# Nanobody mutations at the interface with a Rhodomicrobium MerR regulator

The target was a MerR family transcriptional regulator from Rhodomicrobium.

Target sequence: MTAVRQRAKADSSESEKLYGIAELAAELGITARAIRFYEAKELLAPVRANGGRVYTRRDRARLKLILRAKSIGFSLAEVQQFLELYGSRGEGRPLQVSFLADRSAAMIAELEQKQADIVKTLEELRDIHAQCLRFLAEDGTPCKTAGDGEAADAPHKKSRRTAG

Starting nanobody, numbered sequentially along the chain: QVQLQESGGGLVQPGGSLRLSCAASGFIFFFLELRWYRQAPGEEREFVAFIGLDPSDTNYADSVKGRFTISRDNGKNTLYLQMNSLKPEDTAVYFCVAEDFDGRQSWGQGTQVTVSS

In silico complex, binder last:
């Protein structure tokens, strides 16, 4: 109800609505420390009121954008660059769209490469598994740690110890 | 400048259903927070529903909870409002509203919904 009331009531006067850091942190499910971190990066422009730092509706909108963009894989530097391209009146919107086109293409290429790597790993693992099954079927030798990934052969130690 | 166009309004009997659509252009739809408002004759505009950048972030006015469902299709740049179990009190002009990452709001021209027997 509070968030709904704020949206409904503030639509015509949103430039005057102010938010406390605890209120924003609770609404967005993040810590006050994270909000101050974004402020230190100059992505937010809080003002002082009643002895405290308060945030504007624009700050809230930018914070929501930051969180969403990061959730799909954009770096904070990329979000900062995107916002800076907008300009004081939105004159940089075509540049913002071009930036997103370039960054999304790069992200797609990166994900395609990761997909190819996963396919290659699966092929290797399936081959290893089949070899193990053939060995067990032909010889019946007990294999304590056949799936352990013994690489250069340690003394079969048991998995390593490389706990991670 | 975000541009919004509502459609899907009309006349329906009590208990009926309608689905409103709002097509958006002029900005990247993915980055818009979206709302439905309505205004009955002689009344102030009333909040109906909200959907955030995260589509699971939704909220509804008490008067429509359980009957209306807001959704968005980012692939079609379209916001929806599914209205079920319509009542005469739902009669109003329904507006689509978008808010960008600068906090600026844009309003559609509205679509009329009339619920009468």
């Amino acid at each position: 109800m509070t968030a709904v009331r704020q949206r409904a009531k503030a639509d015509s006067s949103e430039s005057e609505k102010l938010y406390g850091i605890a209120e924003l942190a609770a609404e967005l499910g993040i810590t006050a420390r994270a909000i101050r971190f974004y402020e230190a990066k100059e992505l937010l422009a809080p003002v002082r009121a009643n002895g405290g730092r308060v945030y504007t509706r624009r700050d809230r909108a930018r914070l929501k954008l930051i969180l969403r963009a990061k959730s799909i894989g954009f770096s904070l530097a990329e979000v900062q660059q995107f916002l800076e391209l907008y300009g004081s009146r939105g004159e940089g919107r075509p540049l913002q769209v071009s930036f997103l086109a370039d960054r999304s293409a790069a992200m797609i290429a990166e994900l395609e490469q990761k997909q190819a790597d996963i396919v290659k790993t699966l092929e290797e693992l399936r081959d290893i598994h089949a070899q193990c099954l053939r060995f067990l079927a032909e010889d019946g030798t007990p294999c304590k740690t056949a799936g352990d990934g013994e690489a250069a052969d340690a003394p079969h130690k048991k998995s390593r110890r490389t706990a991670g | 400048q975000v541009q919004l166009q509502e459609s899907g309004g009309g006349l329906v009997q009590p208990g009926g259903s309608l689905r409103l659509s709002c097509a958006a252009s002029g900005f990247i739809f993915f980055f818009l927070e979206l709302r439905w408002y309505r205004q009955a004759p002689g009344e102030e505009r009333e909040f109906v529903a909200f959907i955030g950048l995260d589509p699971s972030d939704t909220n509804y006015a008490d008067s429509v909870k359980g009957r209306f469902t807001i959704s968005r299709d980012n692939g079609k740049n379209t916001l929806y409002l599914q209205m079920n179990s319509l009542k005469p009190e739902d009669t109003a002009v329904y507006f689509c509203v978008a808010e960008d990452f600068d906090g600026r709001q844009s309003w559609g021209q509205g679509t009329q919904v009339t619920v009468s027997s």

All structures and binding outcomes here were computed predictions, not measurements.

## CDR1 and CDR3 against the target helices

The first mutant combined F30L and G103R, and what followed for predicted binding was impairment. In the starting binder, F30 in CDR1 lay against target R68, while G103 in CDR3 just grazed target R57 and A61. The mutant could not be placed reliably on the target. An arginine next to target R57 may have been repelled, but the two mutations could not be judged separately. The starting design remained the template, meaning the best design so far and the parent of the next mutant.

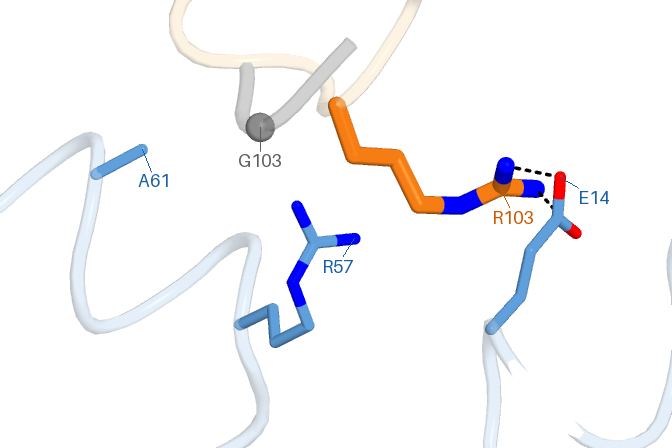
G103R near target E14, R57 and A61, with the old side chain in gray, the new one in orange and target residues in blue. Throughout, dashed lines are the polar contacts of just the one model drawn; the text follows the consensus of the predictions, so the two can differ.

My read on F101L was a probable loss in predicted affinity. Binder F101 had nestled among target L65, F82, L83 and Y86, and with leucine there was no trustworthy binding arrangement. Leucine is hydrophobic too, so this patch may have needed the reach or flat shape of a ring. The template kept F101.

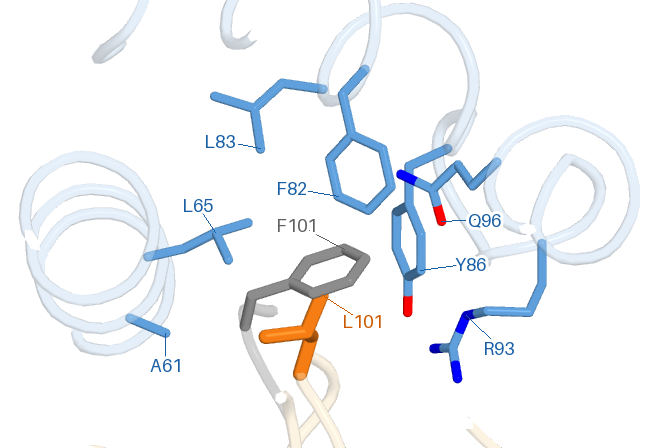
F101L with target L65, F82, L83 and Y86.

The modelled affinity of the F30D and D54S double mutant was lower than the template's. Binder F30 had leaned on target R68, and D54 in CDR2 had only brushed it. The mutant's placement was too uncertain to read new contacts. An aspartate near an arginine might suggest a salt bridge, but it cannot cover the arginine's long side chain as a ring can. That remained a guess, since both replacements of F30 came with a second mutation. Neither change was kept.

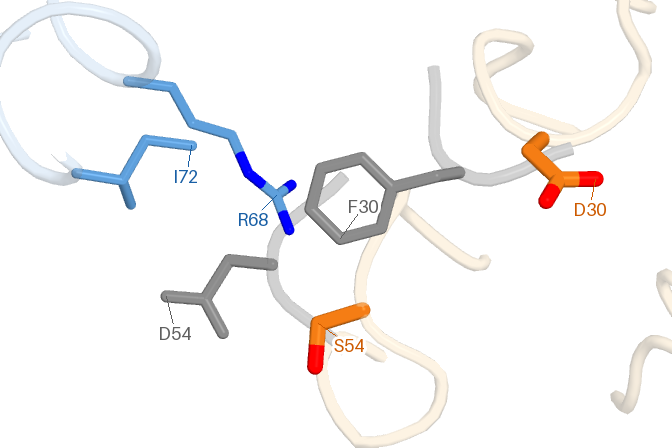
F30D and D54S with target R68 and I72.

## Acidic side chains facing the basic surface

D102E came out stronger than the template in the prediction. Both aspartate and glutamate at this CDR3 position touched target R58 and Y86 and formed salt bridges with R58 and R62. The binder shifted, losing the backbone hydrogen bond from its G26 to target R93. The contacts did not explain the gain, though the extra methylene may have allowed better salt bridge geometry. D102E was carried forward.

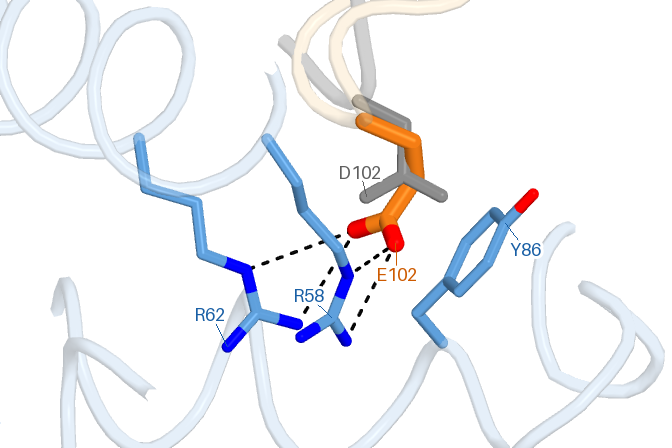
D102E with target R58, R62 and Y86.

With E33Y and E99I introduced, computed affinity fell sharply. Binder E33 in CDR1 had rested against target K64 and paired with its charge, while E99 in CDR3 had made salt bridges with target R57 and R60. No dependable complex emerged for the mutant. Removing two acids opposite such a basic surface plausibly cost much of the attraction, although their individual shares were unknown. Both glutamates stayed.

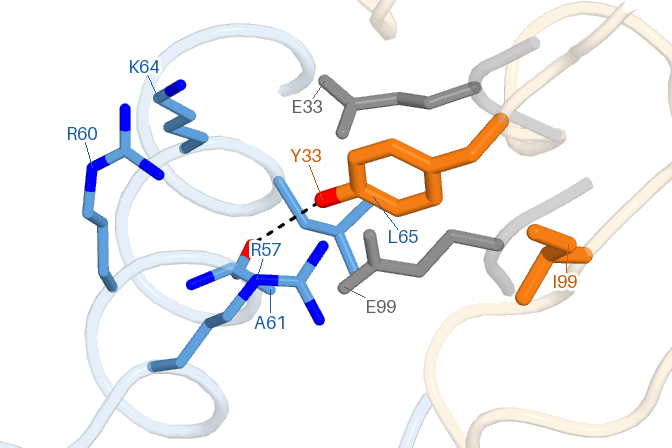
E33Y and E99I with target R57, R60 and K64.

## CDR2 beside target R68

The D54Q mutation compromised predicted affinity. In the template, binder D54 now lay against target R68 and made a salt bridge with it. Glutamine preserved the contact but, being neutral, lost the bridge. Binder F30 picked up contact with R68, apparently too little to make up for the missing charge, and the mutation was dropped.

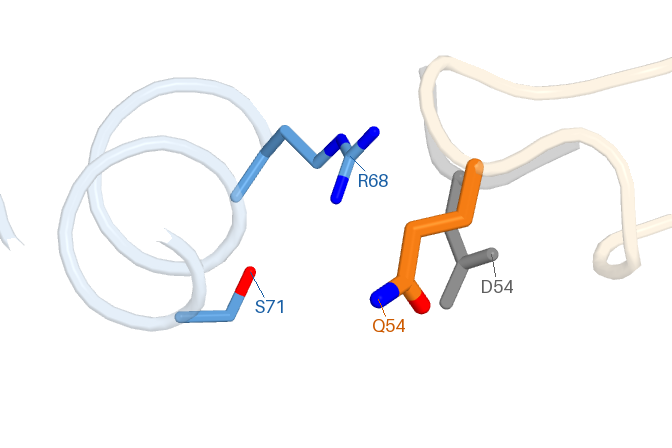
D54Q with target R68 and S71, the old binder overlaid on the new pose.

## CDR3 along target R57, R58 and Y86

The binder was next changed by G103L and Q105E, and predicted binding was enhanced. Where G103 had merely skimmed target R57, R58 and A61, leucine settled against R57 and R58. Binder Q105 had grazed R57, and E105 had no consistent partner. As the binder repositioned, its I28 gained contact with target L100, and its F30 with target R68 and I72. Binder D54 lost its contact and salt bridge with R68, so that bridge was evidently dispensable in this arrangement, and F101 came away from target Y86.

Leucine may have suited the hydrocarbon stems of the arginines, while glutamate may have helped through overall charge. The credit could not be divided, and both mutations entered the template.

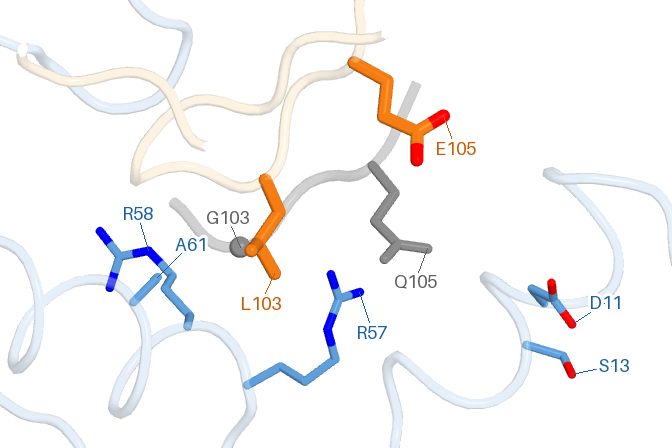
G103L and Q105E with target R57, R58 and A61.

I read L103S as a large loss in predicted affinity. Binder L103 had covered part of target R57 and R58, and the serine mutant found no reliable fit. A short polar side chain presumably offered their stems little. Lost bulk was unlikely to be the whole story, because earlier templates had docked with glycine here. L103 was retained.

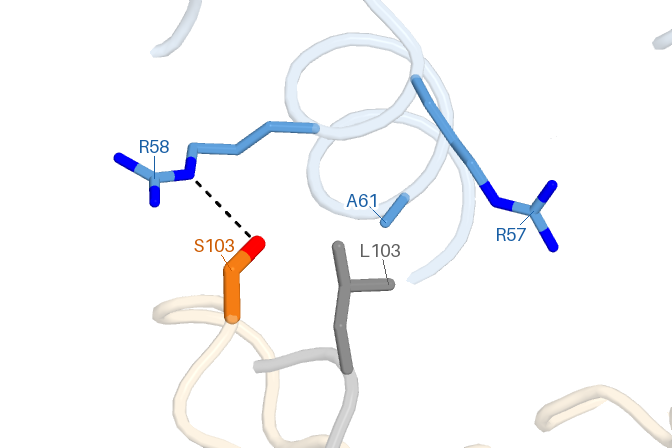
L103S with target R57, R58 and A61.

Compared with the template's, the E102W mutant's expected affinity was far lower. Binder E102 had formed salt bridges with target R58 and R62 while touching Y86, whereas the tryptophan mutant could not be positioned with any certainty. Tryptophan can stack on arginine, but here that seemed a poor substitute for a negative charge. The template was unchanged.

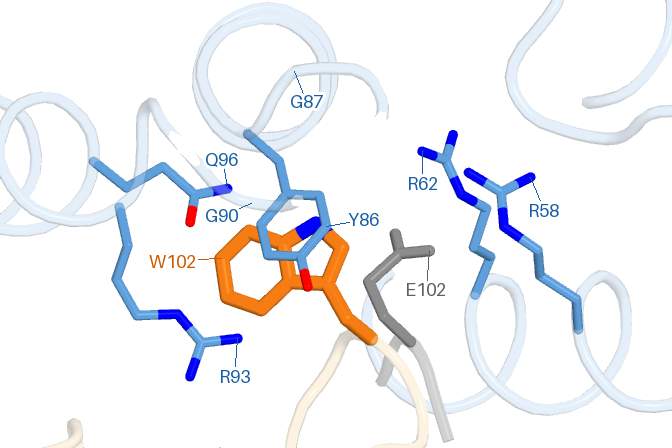
E102W overlaid on the earlier design's pose, with target R58, R62 and Y86.

E102F versus the template was predicted to be far weaker. Phenylalanine could not reproduce the salt bridges to target R58 and R62 either, and its binding mode was unresolved. With both acids accommodated and both aromatics heavily penalized, charge looked like the main requirement, though crowding could also have contributed. E102 stayed.

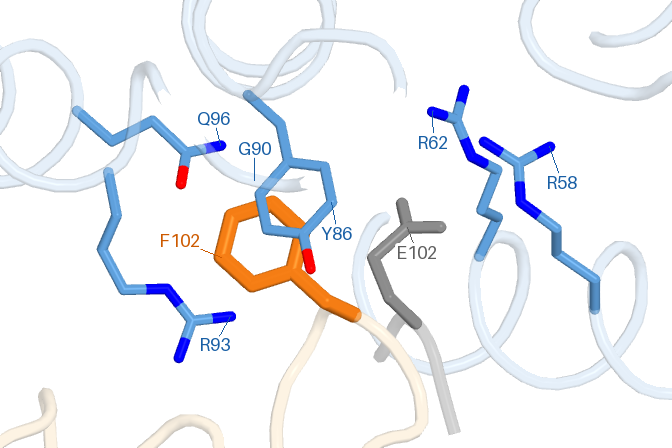
E102F overlaid on the earlier design's pose, with target R58, R62 and Y86.

With R104G introduced, modelled affinity fell. Binder R104 had hydrogen bonded to target Y86, despite sitting near the like charge of target R93. Glycine made no lasting contact, and the binder moved. Its I28 gained target F82 and R93, but its F27, L53 and L103 lost target R93, K64 and R57, respectively. The hydrogen bond, or a less flexible backbone, may have outweighed any repulsion. R104 was kept.

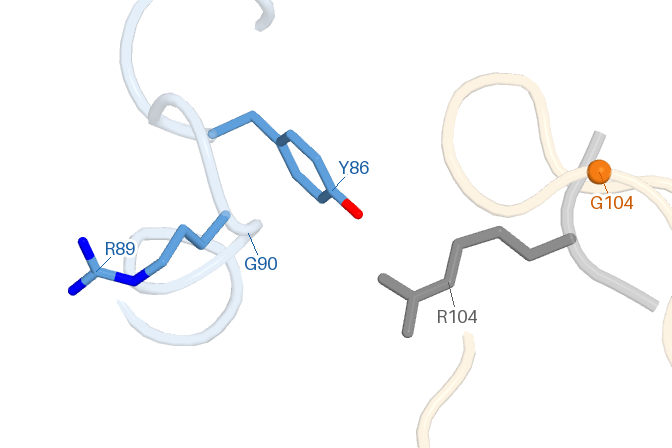
R104G with target Y86, R89 and G90.

## CDR2 and the interface edge

The L53N mutation left predicted affinity about where it was. Binder L53 had touched target K64 and R68, with a backbone hydrogen bond to R68. In a shifted complex, asparagine kept both interactions with R68 and gave up K64. This suggested that a hydrophobic side chain was optional here, but without a gain the template retained leucine.

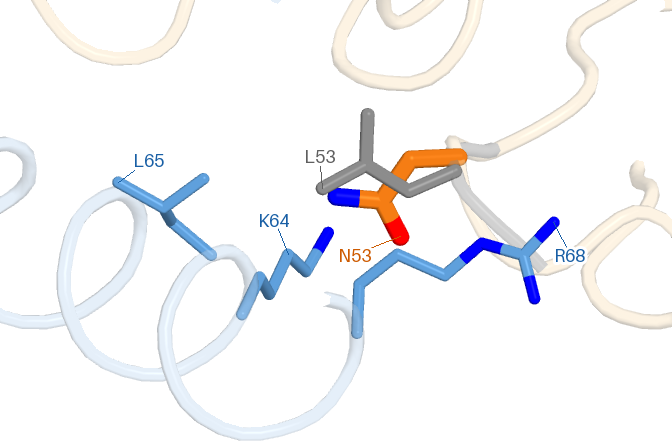
L53N with target K64, L65 and R68.

Changing the binder by N59L had no net effect on computed binding. Neither side chain engaged the target consistently, which fitted that result. The complex did adjust, separating binder Y37 from target A8 and breaking the salt bridge between binder E102 and target R62, at no evident overall cost. N59L was not carried forward.

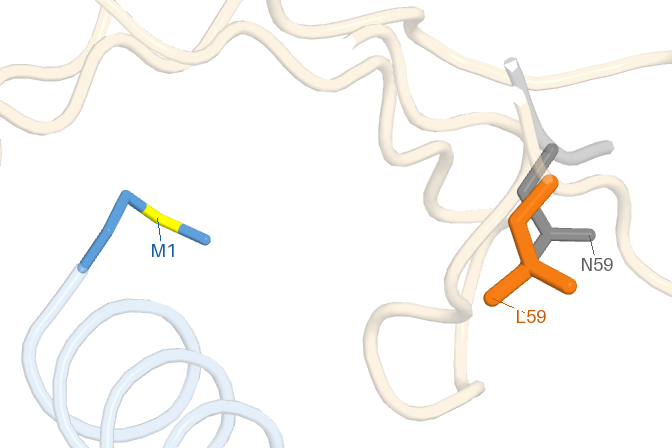
N59L with target M1.

## CDR3 between the arginines and the hydrophobic patch

My read on L103M was probably a loss in modelled affinity. Methionine met target R57 and R58 just as leucine had, while the binder shifted and its Y37 left target A8. That contact had also disappeared harmlessly with N59L, so the contacts did not explain the drop. Perhaps branched leucine fitted more snugly than flexible methionine. The template kept L103.

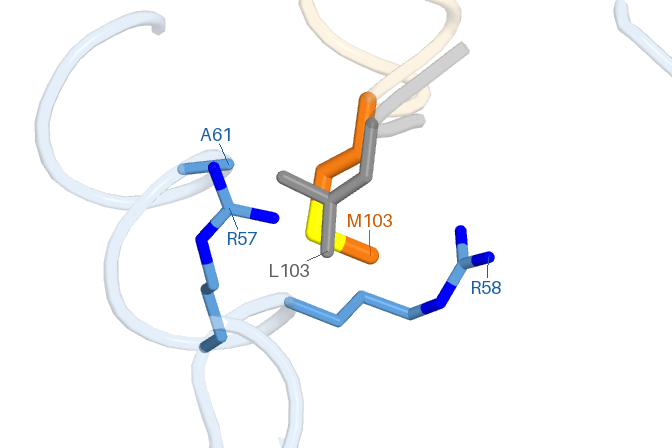
L103M with target R57, R58 and A61.

The L103Y mutant's predicted affinity was far lower than the template's. Leucine's fit against target R57 and R58 gave way to a complex too uncertain to interpret, and the mutation was discarded. Tyrosine may have been too bulky. Taken with serine and methionine, it pointed to a narrow preference for a compact, branched hydrophobic side chain.

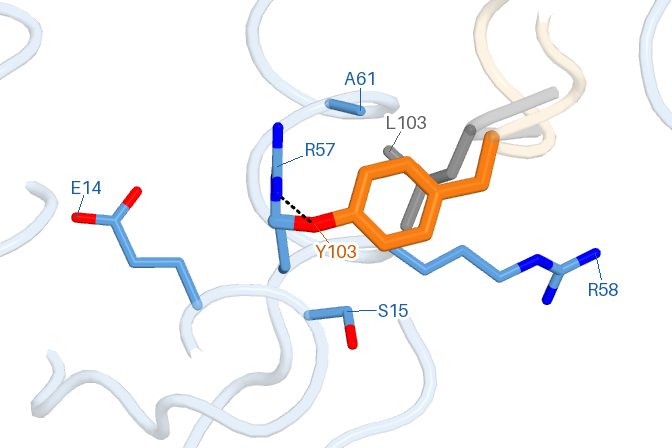
L103Y with target R57, R58 and A61.

Set against the template, F101H was predicted to bind more strongly. Binder F101 had contacted target L65, F82 and L83. Histidine kept L65 and L83, exchanged F82 for Y86 and added a hydrogen bond to target Q96. With the accompanying shift, binder F27 reached target Q96, I28 reached target F82, and F31 reached target A69. Unlike the earlier leucine, histidine preserved a flat ring while offering a polar group, which plausibly suited a hydrophobic patch with a polar rim. F101H was kept.

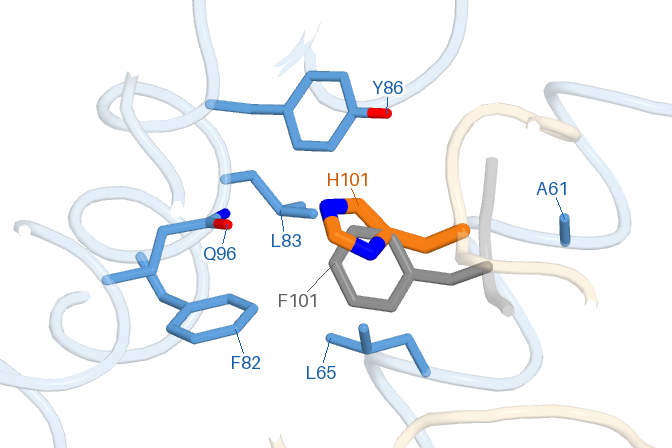
F101H with target L65, F82, L83, Y86 and Q96.

## The interface as a whole

The best design carried F101H, D102E, G103L and Q105E. Its predicted binding was far better than the starting nanobody's, and its interface was modelled with confidence.

Final sequence: QVQLQESGGGLVQPGGSLRLSCAASGFIFFFLELRWYRQAPGEEREFVAFIGLDPSDTNYADSVKGRFTISRDNGKNTLYLQMNSLKPEDTAVYFCVAEDHELRESWGQGTQVTVSS

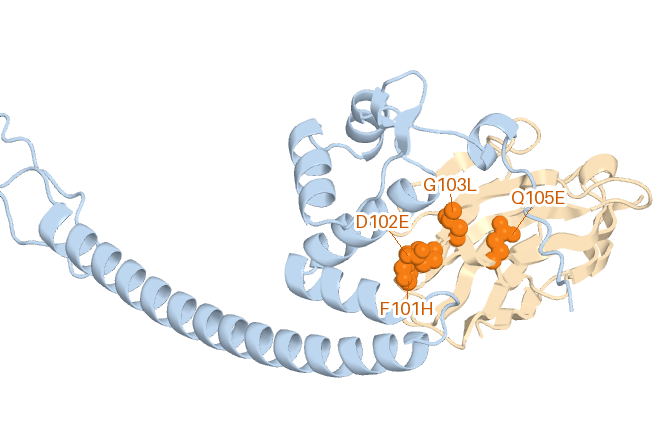
The whole final complex, with the target in pale blue, the binder in pale orange and side chains that differ from the start as orange spheres.

The predictions favored a binder that covered the target's hydrophobic patch and met the surrounding basic residues with acids. In CDR1, F27, I28, F30 and F31 spread over a target surface including L65, A69, I72, F82, V97 and L100, although none was mutated alone. Salt bridges joined binder E33 to target K64, E99 to target R57, and D100 to target R93.

The clearest preferences lay in CDR3. Binder position 101 did best with a ring able to hydrogen bond to target Q96, and 102 with glutamate facing target R58 and R62. Position 103 favored leucine against target R57 and R58, and 104 did better with arginine reaching target Y86 than with glycine. Binder positions 53 and 59 each tolerated the replacement tried.

The predictions argued against leucine at 101, aromatics at 102, and smaller, bulkier or more flexible replacements for L103. They also disfavored neutralizing D54 while it paired with target R68, and especially replacing E33 and E99 together with uncharged side chains.